What a phage tail assembly protein asks of a small binder

What stands out most on this target's surface? A tryptophan: a broad, flat, greasy side chain on a strand, with a proline-containing stretch beside it and a helix rich in acidic residues close by. The target is a phage tail assembly protein from Rhizobium, and the sequence used here may be only one domain of it.

The target's sequence is: MDPVKLSKSYTENGITFDSVELREPTYKEIFRSGLGRPNDWQPTQHGPMLVRYPEVVDAYLERICVNPGYEHIGCLNAVDSLKLEEAVVGFFRELPSPKTSQTD

What is set against it? A minibinder of 84 residues, whose strands supply most of the contacts. The starting sequence is: SKIESAVIRVTLAIYDGRLYANIELYDLETGESDQTHVEGESMEDLVEEVLREVDKKVSSKYRDIVEEKLRKLKNGESFILEVN

Modelled complex:
């Protein structure tokens, strides 16, 4: 997997890094640990909208950060934190769902 | 009163023959955020709508980069842009 390139270099707990390597989540993490999906496509009056669940994203990051480990990423700025969120959600990417119902 | 320090995330959805963009803006100076939703019948229409909404919030110097990133998105993908 390509590392997530960050907007700048960070030093935390004696480690200097400008990217974060993530591994793919496993069946065990998704189902046995019960994390589920970090995202959902929801119908709205403005079309399909992707909803993200930050607490689920964080739970995956705790498990799937390879280099550097999860203990080093707490210092990331907002743009880089959102980049990690998109990378996690990206493992579960699917096309927008059909509308749920249009019946009266 | 344009926002000078922000993060923008744009998500593309193509569904039922229409294109949609969700525009999230995180104002880094105030900590506030908002979302704006636009749609178009073609990528050209969608780009115009996205640029119009982004121009309301941030400097117009980001127009070209926003258009370039939006046109490269596949269905269901997002891009993140730092404004500073």
């Amino acid at each position: 997997m390509d590392p997530v390139k960050l907007s700048k270099s960070y030093t935390e707990n004696g480690i200097t890094f400008d990217s974060v390597e993530l591994r793919e989540p496993t069946y065990k993490e998704i189902f046995r640990s019960g994390l589920g999906r970090p995202n959902d496509w929801q119908p709205t009056q403005h079309g399909p909208m992707l909803v993200r669940y930050p607490e689920v994203v964080d739970a995956y990051l705790e498990r799937i950060c390879v280099n550097p480990g999860y203990e080093h990423i707490g210092c990331l700025n907002a743009v880089d934190s959102l980049k990690l969120e998109e990378a996690v959600v990206g493992f579960f990417r699917e096309l927008p769902s059909p509308k749920t119902s249009q019946t009266d | 009163s344009k926002i000078e320090s922000a993060v923008i995330r744009v998500t593309l959805a193509i569904y039922d023959g229409r294109l949609y963009a969700n525009i999230e803006l995180y104002d880094l100076e105030t900590g506030e955020s908002d979302q704006t939703h636009v749609e178009g019948e073609s990528m050209e229409d969608l780009v115009e709508e996205v640029l119009r909404e982004v121009d309301k919030k941030v400097s117009s110097k980001y127009r070209d980069i926003v258009e370039e990133k939006l046109r490269k998105l596949k269905n269901g993908e997002s891009f993140i842009l730092e404004v500073n």

Where do the two meet? The target offers Trp41 and the run from Pro48 to Arg52 on strands, Ala78 to Glu86 on a helix, and loops around His46 and Arg93. In the starting model, the binder's Arg9 pairs with the target's Glu85 and Glu86, its Glu24 pairs with Arg52, and its Ala13 rests against Trp41.

How is each change judged? Structures and outcomes alike are computed, not measured: the effect of every substitution is inferred from how a structure prediction model rates the interface. Each step starts from the running best, which at first is the starting design, and a change is carried forward only if it is predicted to improve on it.

Would the Tyr15 to Asp variant be preferred over the running best for engaging the target? Tyr15 sits on the binder's first strand, with its ring against the target's Pro48 and Ser97.

No, the running best is predicted to bind better, by a plain margin, and it stays. Asp15 still meets Pro48 but loses Ser97, while the binder's Ile80 picks up Val79. A likely reason is that a short, charged side chain covers a proline less well than an aromatic ring does.

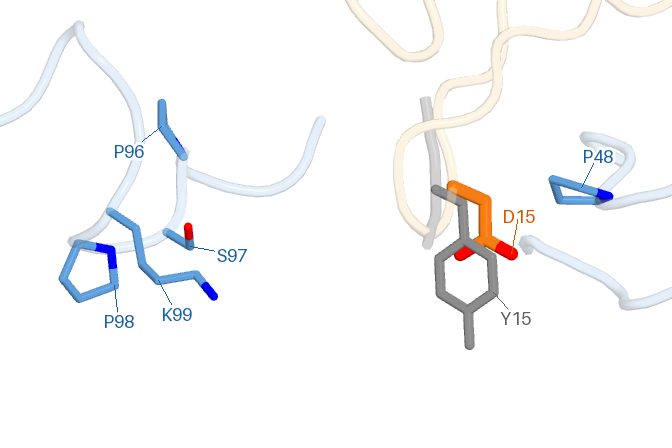
Close-up of the binder's Tyr15 to Asp substitution, old side chain gray, new one orange and target residues blue, including Pro48 and Ser97. Here and below, any dashes link polar atoms that lie close in one sampled model; the text counts only contacts that most of the models share.

Which better describes the variant with Val7 to Glu and Thr11 to Ser: a stronger binder than the running best, or a weaker one? Both residues are on the first strand. Val7 lies against the target's Val79; Thr11 touches Leu50 and hydrogen-bonds to Arg52.

A weaker one, and by a large predicted margin, so neither substitution is kept. The model no longer places the binder with any confidence, which leaves no new contacts to read. Putting a charge where Val7 met a greasy valine may be part of the trouble, but the two changes cannot be separated.

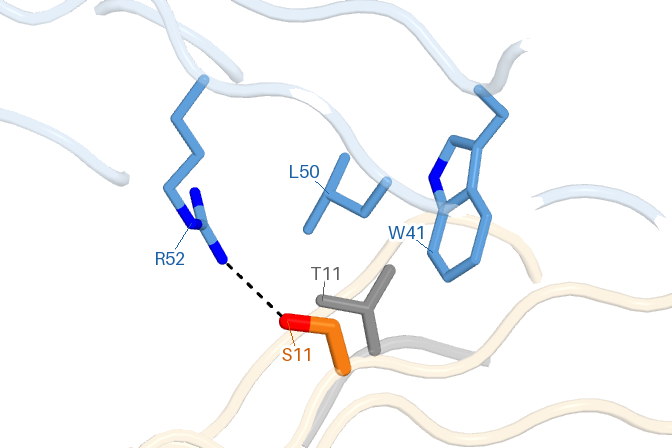
Close-up of the binder's Thr11 to Ser substitution, with the target's Trp41, Leu50 and Arg52.

Does the Gly76 to Glu variant retain less affinity for the target than the running best? Gly76 begins the binder's fourth strand and, having no side chain, makes only slight contact with the target's Trp41 and Arg93.

No, it is predicted to hold more, a plain gain, and Glu76 becomes part of the running best. The new side chain lies against Trp41 and Arg93, and the binder's backbone at this position hydrogen-bonds to Arg93. The likely reason is added contact and a negative charge near an arginine, which seem to outweigh having the target's Glu94 close by. Elsewhere, the binder's Gln35 gains a hydrogen bond to the backbone of Leu50.

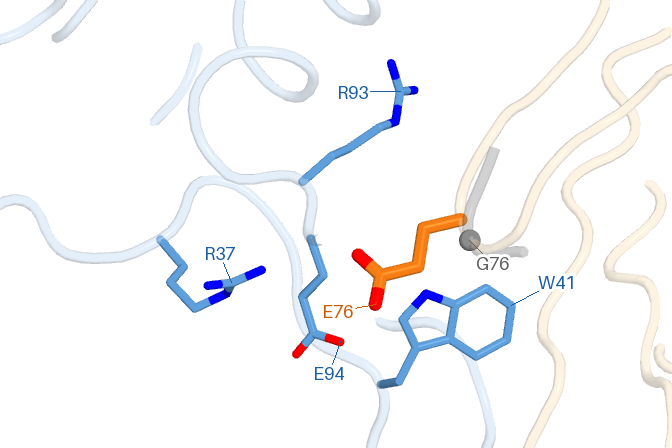
Close-up of the binder's Gly76 to Glu substitution, with the target's Arg37, Trp41, Arg93 and Glu94.

Assume Ala13 to Trp were introduced. Is binding to the target predicted to drop? Ala13, in the middle of the first strand, is a small residue resting on the target's Trp41.

Yes, it is predicted to drop a long way, and alanine stays. Trp13 does reach more of the target, touching Trp41, Pro48 and Met49 and hydrogen-bonding to the backbone of Pro48. But the whole binder shifts, and Thr11 loses Trp41 and Leu50 while Asn22 loses Leu50. The side chain is probably too bulky for the space, so what it gains locally is paid for by its neighbors.

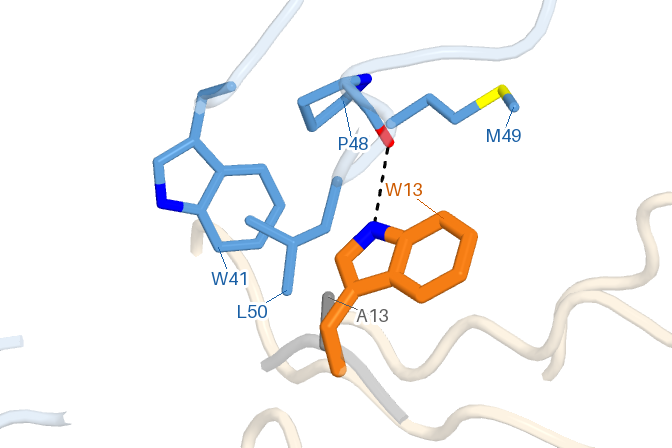
Close-up of the binder's Ala13 to Trp substitution, with the target's Trp41, Pro48, Met49 and Leu50.

Would the Asn75 to Leu variant be preferred over the running best for engaging the target? Asn75 is in the loop just before the fourth strand, and in the running best it has no lasting contact with the target.

No, the running best is predicted to bind better, by a plain margin, and asparagine stays. Leu75 finds no lasting contact either, so the contacts do not explain the loss. One possibility is that a greasy side chain is simply a poor fit for a loop where nothing greasy receives it.

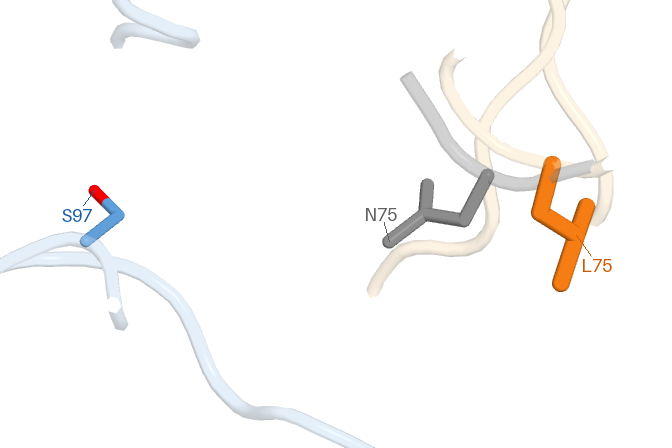
Close-up of the binder's Asn75 to Leu substitution, with the target's Ser97.

Which better describes the variant with Arg9 to Glu, Leu12 to Tyr and Glu76 to Ser: a stronger binder than the running best, or a weaker one? Arg9 forms salt bridges with the target's Glu85 and Glu86, though it also lies beside Arg52. Leu12 only grazes Trp41, and Glu76 covers Trp41 and Arg93.

A weaker one, with a large predicted loss, and all three are dropped. Glu9 now pairs with Arg52 but faces Glu85 and Glu86 with the same charge. Tyr12 does no more than Leu12 did, and Ser76 keeps Arg93 but gives up Trp41. Charge repulsion at position 9 is a reasonable suspect, though this step cannot assign the blame.

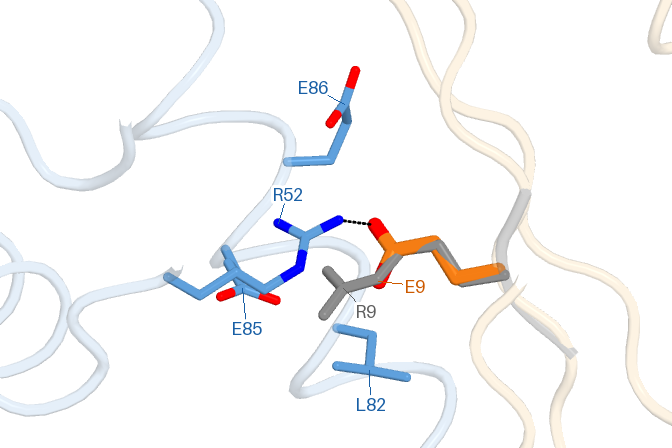
Close-up of the binder's Arg9 to Glu substitution, with the target's Arg52, Leu82, Glu85 and Glu86.

Does the variant with Ala13 to Leu, Gln35 to Glu and Lys74 to Glu retain less affinity for the target than the running best? Ala13 rests on the target's Trp41, Gln35 hydrogen-bonds to the backbone of Leu50 from the third strand, and Lys74, in a loop, just brushes Pro96.

No, it is predicted to retain about the same, so the running best is unchanged. Leu13 reaches Pro48 as well as Trp41, but Glu35 loses the hydrogen bond and Glu74 loses its slight contact. Small gains and losses may cancel here.

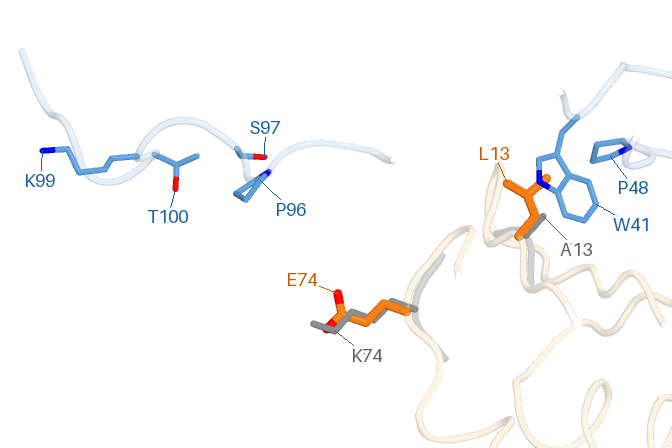
Close-up of the binder's Ala13 to Leu and Lys74 to Glu substitutions, with target residues including Trp41, Pro48 and Pro96.

Assume Lys72 to Ala, Glu76 to Asp and Ile80 to His were introduced. Is binding to the target predicted to drop? Lys72, on a helix, has no lasting contact. Glu76 covers the target's Trp41 and Arg93, and Ile80, on the fourth strand, sits against Leu82 and Lys83.

Yes, it is predicted to drop far, and none of the three is kept. Asp76 hydrogen-bonds to Trp41 and keeps the backbone bond to Arg93, but no longer lies against either side chain. His80 keeps Lys83 and loses Leu82, and Arg9 loses its salt bridge with Glu86. Replacing greasy isoleucine with a more polar ring beside a leucine plausibly hurts, but the shares are unknown.

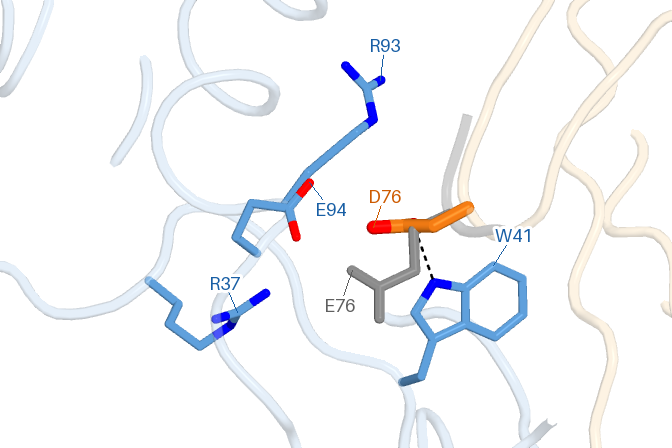
Close-up of the binder's Glu76 to Asp substitution, with the target's Arg37, Trp41, Arg93 and Glu94.

Would the variant with Arg9 to Tyr and Leu73 to Trp be preferred over the running best for engaging the target? Arg9 holds the target's Glu85 and Glu86 by salt bridges; Leu73, in a loop, has no lasting contact.

No, the running best is predicted to bind much better, and it stands. Tyr9 hydrogen-bonds to Arg52 and Glu86 and touches Leu82, while Trp73 meets nothing steadily. The binder's Val7 and Ile80 gain contacts, but Glu76 loses its backbone bond to Arg93. Tyrosine has no positive charge to offer the two glutamates, which is the likeliest reason, though two changes came together.

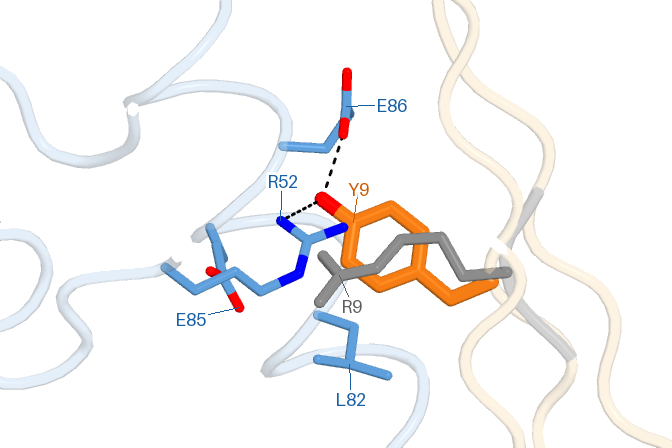
Close-up of the binder's Arg9 to Tyr substitution, with the target's Arg52, Leu82, Glu85 and Glu86.

Which better describes the variant with Gln35 to Trp and Ile80 to Tyr: a stronger binder than the running best, or a weaker one? Gln35 hydrogen-bonds to the backbone of the target's Leu50, and Ile80 covers Leu82 and Lys83.

A weaker one, by a large predicted margin, so both are set aside. Trp35 lies against Met49, and Tyr80 touches Val79 and Lys83 but not Leu82. The binder shifts: Arg9 loses its salt bridge with Glu86, and Thr11 loses Trp41 and Leu50. Two large rings may force the strands out of place, but which matters more is unclear.

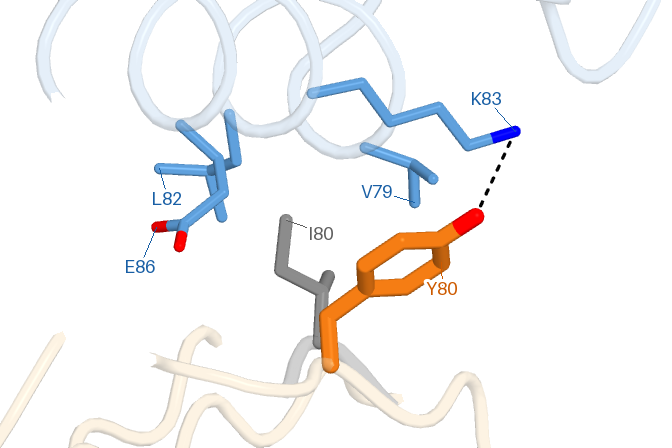
Close-up of the binder's Ile80 to Tyr substitution, with the target's Val79, Leu82, Lys83 and Glu86.

Does the variant with Ala13 to Lys and Lys74 to Gly retain less affinity for the target than the running best? Ala13 rests on the target's Trp41, and Lys74 only brushes Pro96.

No, it is predicted to hold more, a plain gain, and both substitutions join the running best. Lys13 touches Pro48 as well as Trp41, Gly74 makes no lasting contact, and the binder settles into a somewhat different placement. A long, flexible side chain can probably lie along this surface without a tryptophan's bulk. Still, the pair was tested together, so lysine cannot take the credit alone.

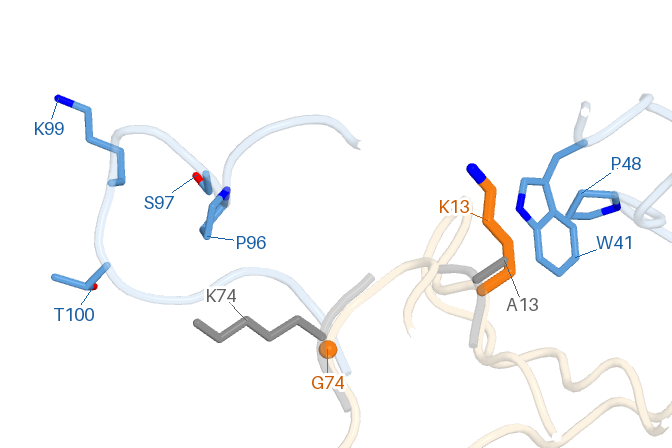
Close-up of the binder's Ala13 to Lys and Lys74 to Gly substitutions, with target residues including Trp41, Pro48 and Pro96.

Assume His37 to Pro and Ser42 to Thr were introduced. Is binding to the target predicted to drop? His37, on the third strand, lies against the target's Met49; Ser42, in a loop, has no lasting contact.

No, it is predicted to stay level, and the running best is unchanged. Pro37 still covers Met49 and Thr42 still meets nothing, though Gln35 loses its hydrogen bond to the backbone of Leu50. Keeping the greasy contact with Met49 may be enough to hold things even.

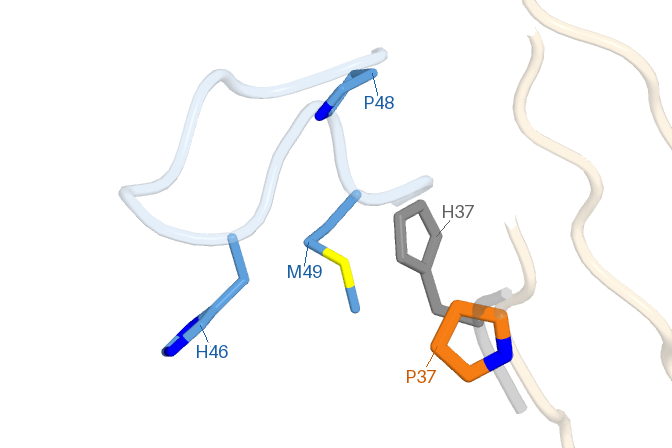
Close-up of the binder's His37 to Pro substitution, with the target's His46, Pro48 and Met49.

Would the variant with Thr11 to Leu and Ile14 to Met be preferred over the running best for engaging the target? Thr11 touches the target's Trp41 and Leu50 and hydrogen-bonds to Arg52. Ile14, also on the first strand, has no lasting contact.

No, the running best is predicted to bind much better, and it stays. Leu11 keeps only Trp41, Met14 adds nothing, and the binder shifts. Leucine cannot hydrogen-bond to Arg52 through its side chain, a likely part of the loss, though Met14 may contribute.

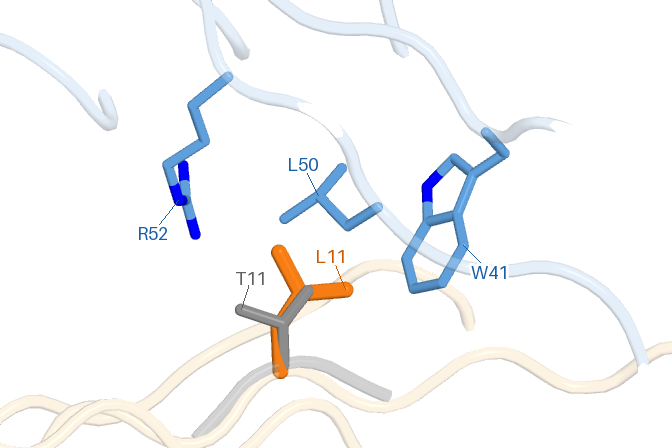
Close-up of the binder's Thr11 to Leu substitution, with the target's Trp41, Leu50 and Arg52.

Which better describes the variant with His37 to Pro alone: a stronger binder than the running best, or a weaker one? The histidine again starts out against the target's Met49.

Neither; it is predicted to bind equivalently, and histidine stays. Pro37 keeps Met49, Gln35 again loses its bond to Leu50, and Glu76 comes close to the like-charged Glu94. As before, the retained contact with Met49 may explain the even result, and proline seems tolerated here with or without Thr42.

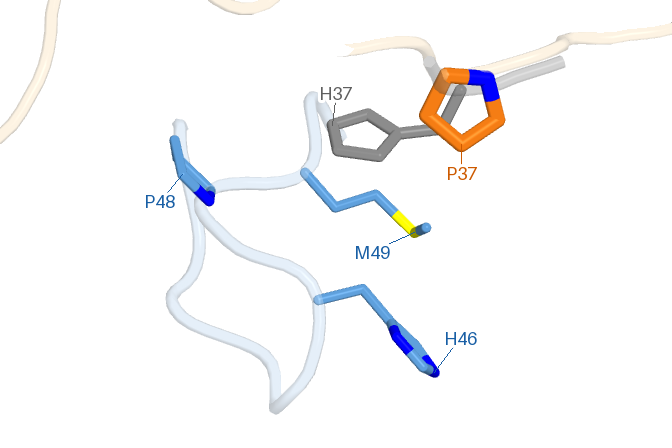
Close-up of the binder's His37 to Pro substitution on its own, with the target's His46, Pro48 and Met49.

Does the variant with Leu12 to Gln, Glu24 to Leu and Tyr26 to Met retain less affinity for the target than the running best? Leu12 grazes the target's Trp41. On the second strand, Glu24 forms a salt bridge with Arg52, and Tyr26 covers Leu82.

Yes, it is predicted to retain far less, and all three are dropped. Leu24 turns to Leu82 and abandons Arg52, Met26 merely grazes Ala78, and Gln12 changes little. Arg9 also loses its contact with Arg52, and Gln35 its bond to Leu50. Losing the negative charge opposite Arg52 is the likeliest cause, but it is not isolated.

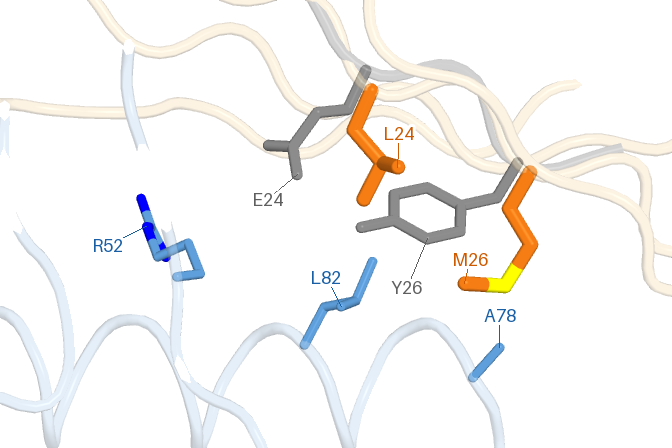
Close-up of the binder's Glu24 to Leu and Tyr26 to Met substitutions, with the target's Arg52, Ala78 and Leu82.

Assume Arg9 to Tyr were introduced by itself. Is binding to the target predicted to drop? Arg9 still holds the target's Glu85 and Glu86 by salt bridges.

Yes, it is predicted to drop far, and arginine stays. Tyr9 hydrogen-bonds to Arg52 and Glu86 and touches Leu82, as it did beside Trp73. With no second change to share the blame, the loss belongs to this position, most likely because the positive charge facing two glutamates is gone.

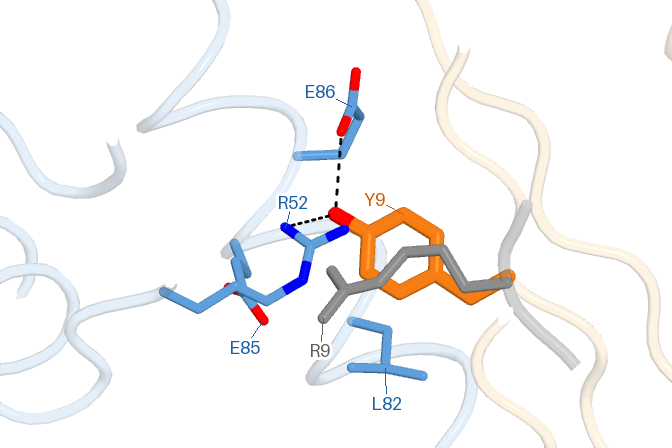
Close-up of the binder's Arg9 to Tyr substitution on its own, with the target's Arg52, Leu82, Glu85 and Glu86.

Would the variant with Leu12 to Thr, Glu76 to Arg and Ile80 to Leu be preferred over the running best for engaging the target? Leu12 grazes the target's Trp41, Glu76 lies against Trp41 with a backbone bond to Arg93, and Ile80 covers Leu82 and Lys83.

No, the running best is predicted to bind better, by a plain margin, and it stays. Arg76 has no lasting contact, whereas Leu80 keeps both of isoleucine's and Thr12 still grazes Trp41. The binder shifts, and the hydrogen bond to the backbone of Leu50 passes from Gln35 to His37. Arginine's charge matches that of nearby Arg93, so position 76 is the likeliest source of the loss, without being proven.

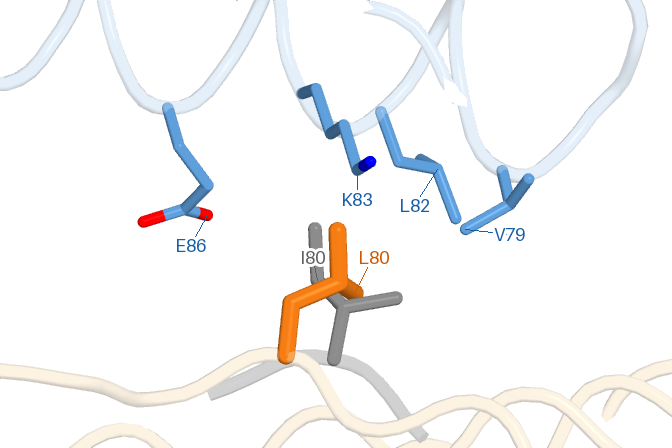
Close-up of the binder's Ile80 to Leu substitution, with the target's Val79, Leu82, Lys83 and Glu86.

Which better describes the variant with Asn22 to Ser, Ser42 to Thr and Ser78 to Ala: a stronger binder than the running best, or a weaker one? Asn22, on the second strand, touches the target's Leu50. Ser42 has no lasting contact, and Ser78, on the fourth strand, hydrogen-bonds to Glu86.

A stronger one, by a plain predicted margin, and all three are carried forward. Ser22 keeps Leu50, Thr42 still meets nothing, and Ala78 rests against Glu86 in place of the hydrogen bond. His37 gains a hydrogen bond to the backbone of Leu50. The smaller side chains at 22 and 78 may let the strands sit more comfortably, but the contacts do not settle which change helps.

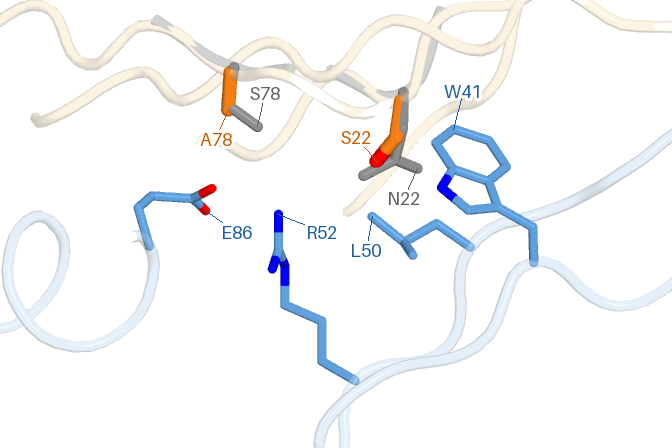
Close-up of the binder's Ser78 to Ala and Asn22 to Ser substitutions, with the target's Trp41, Leu50, Arg52 and Glu86.

Which design is the overall best? It is this last one, carrying Lys13, Ser22, Thr42, Gly74, Glu76 and Ala78, and it is predicted to bind far better than the starting design. Its sequence is: SKIESAVIRVTLKIYDGRLYASIELYDLETGESDQTHVEGETMEDLVEEVLREVDKKVSSKYRDIVEEKLRKLGNEEAFILEVN

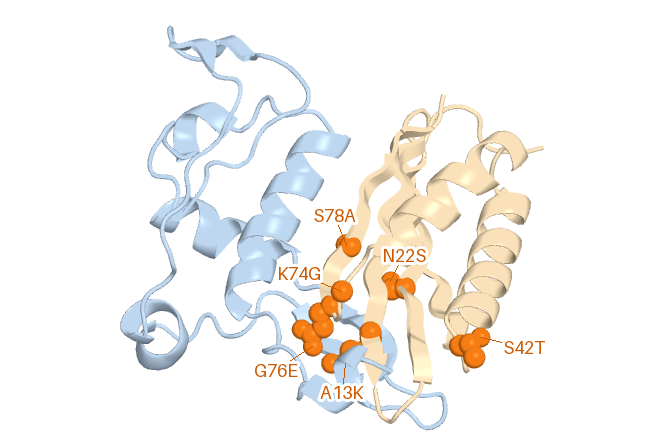
The whole final complex, target pale blue and binder pale orange, with the side chains that differ from the start shown as orange spheres.

So what does this target want from a binder? Above all, the predictions favor a positive charge at position 9, facing the target's Glu85 and Glu86. Tyrosine there costs a great deal even alone, and glutamate appears only in a group that fares badly. Opposite the target's Arg52, they favor keeping Glu24 and the hydrogen-bonding Thr11, though every change at those two positions came with others.

What suits the tryptophan and its surroundings? Around Trp41 and Pro48, the predictions favor a side chain at position 13 that reaches without crowding: tryptophan alone is costly, leucine in a group is neutral, and lysine with Gly74 does better. Tyr15 is worth keeping over aspartate against Pro48. At position 76, glutamate beats glycine by itself, beside Trp41 and Arg93; aspartate, serine and arginine appear only in groups that do worse.

And the greasy patch on the helix, around Val79 and Leu82? It seems to call for greasy or aromatic partners, as Val7, Tyr26 and Ile80 provide. Polar or bulkier replacements at 7 and 80 come only in losing combinations, so that advice is tentative. Small residues at 22 and 78 look acceptable, and position 37 takes histidine or proline equally well.

What is best avoided? The predictions speak against removing or reversing the charge at position 9, forcing a tryptophan in at 13, and placing a leucine at 75, where it finds no partner. Whether any of these designs truly binds remains to be tested.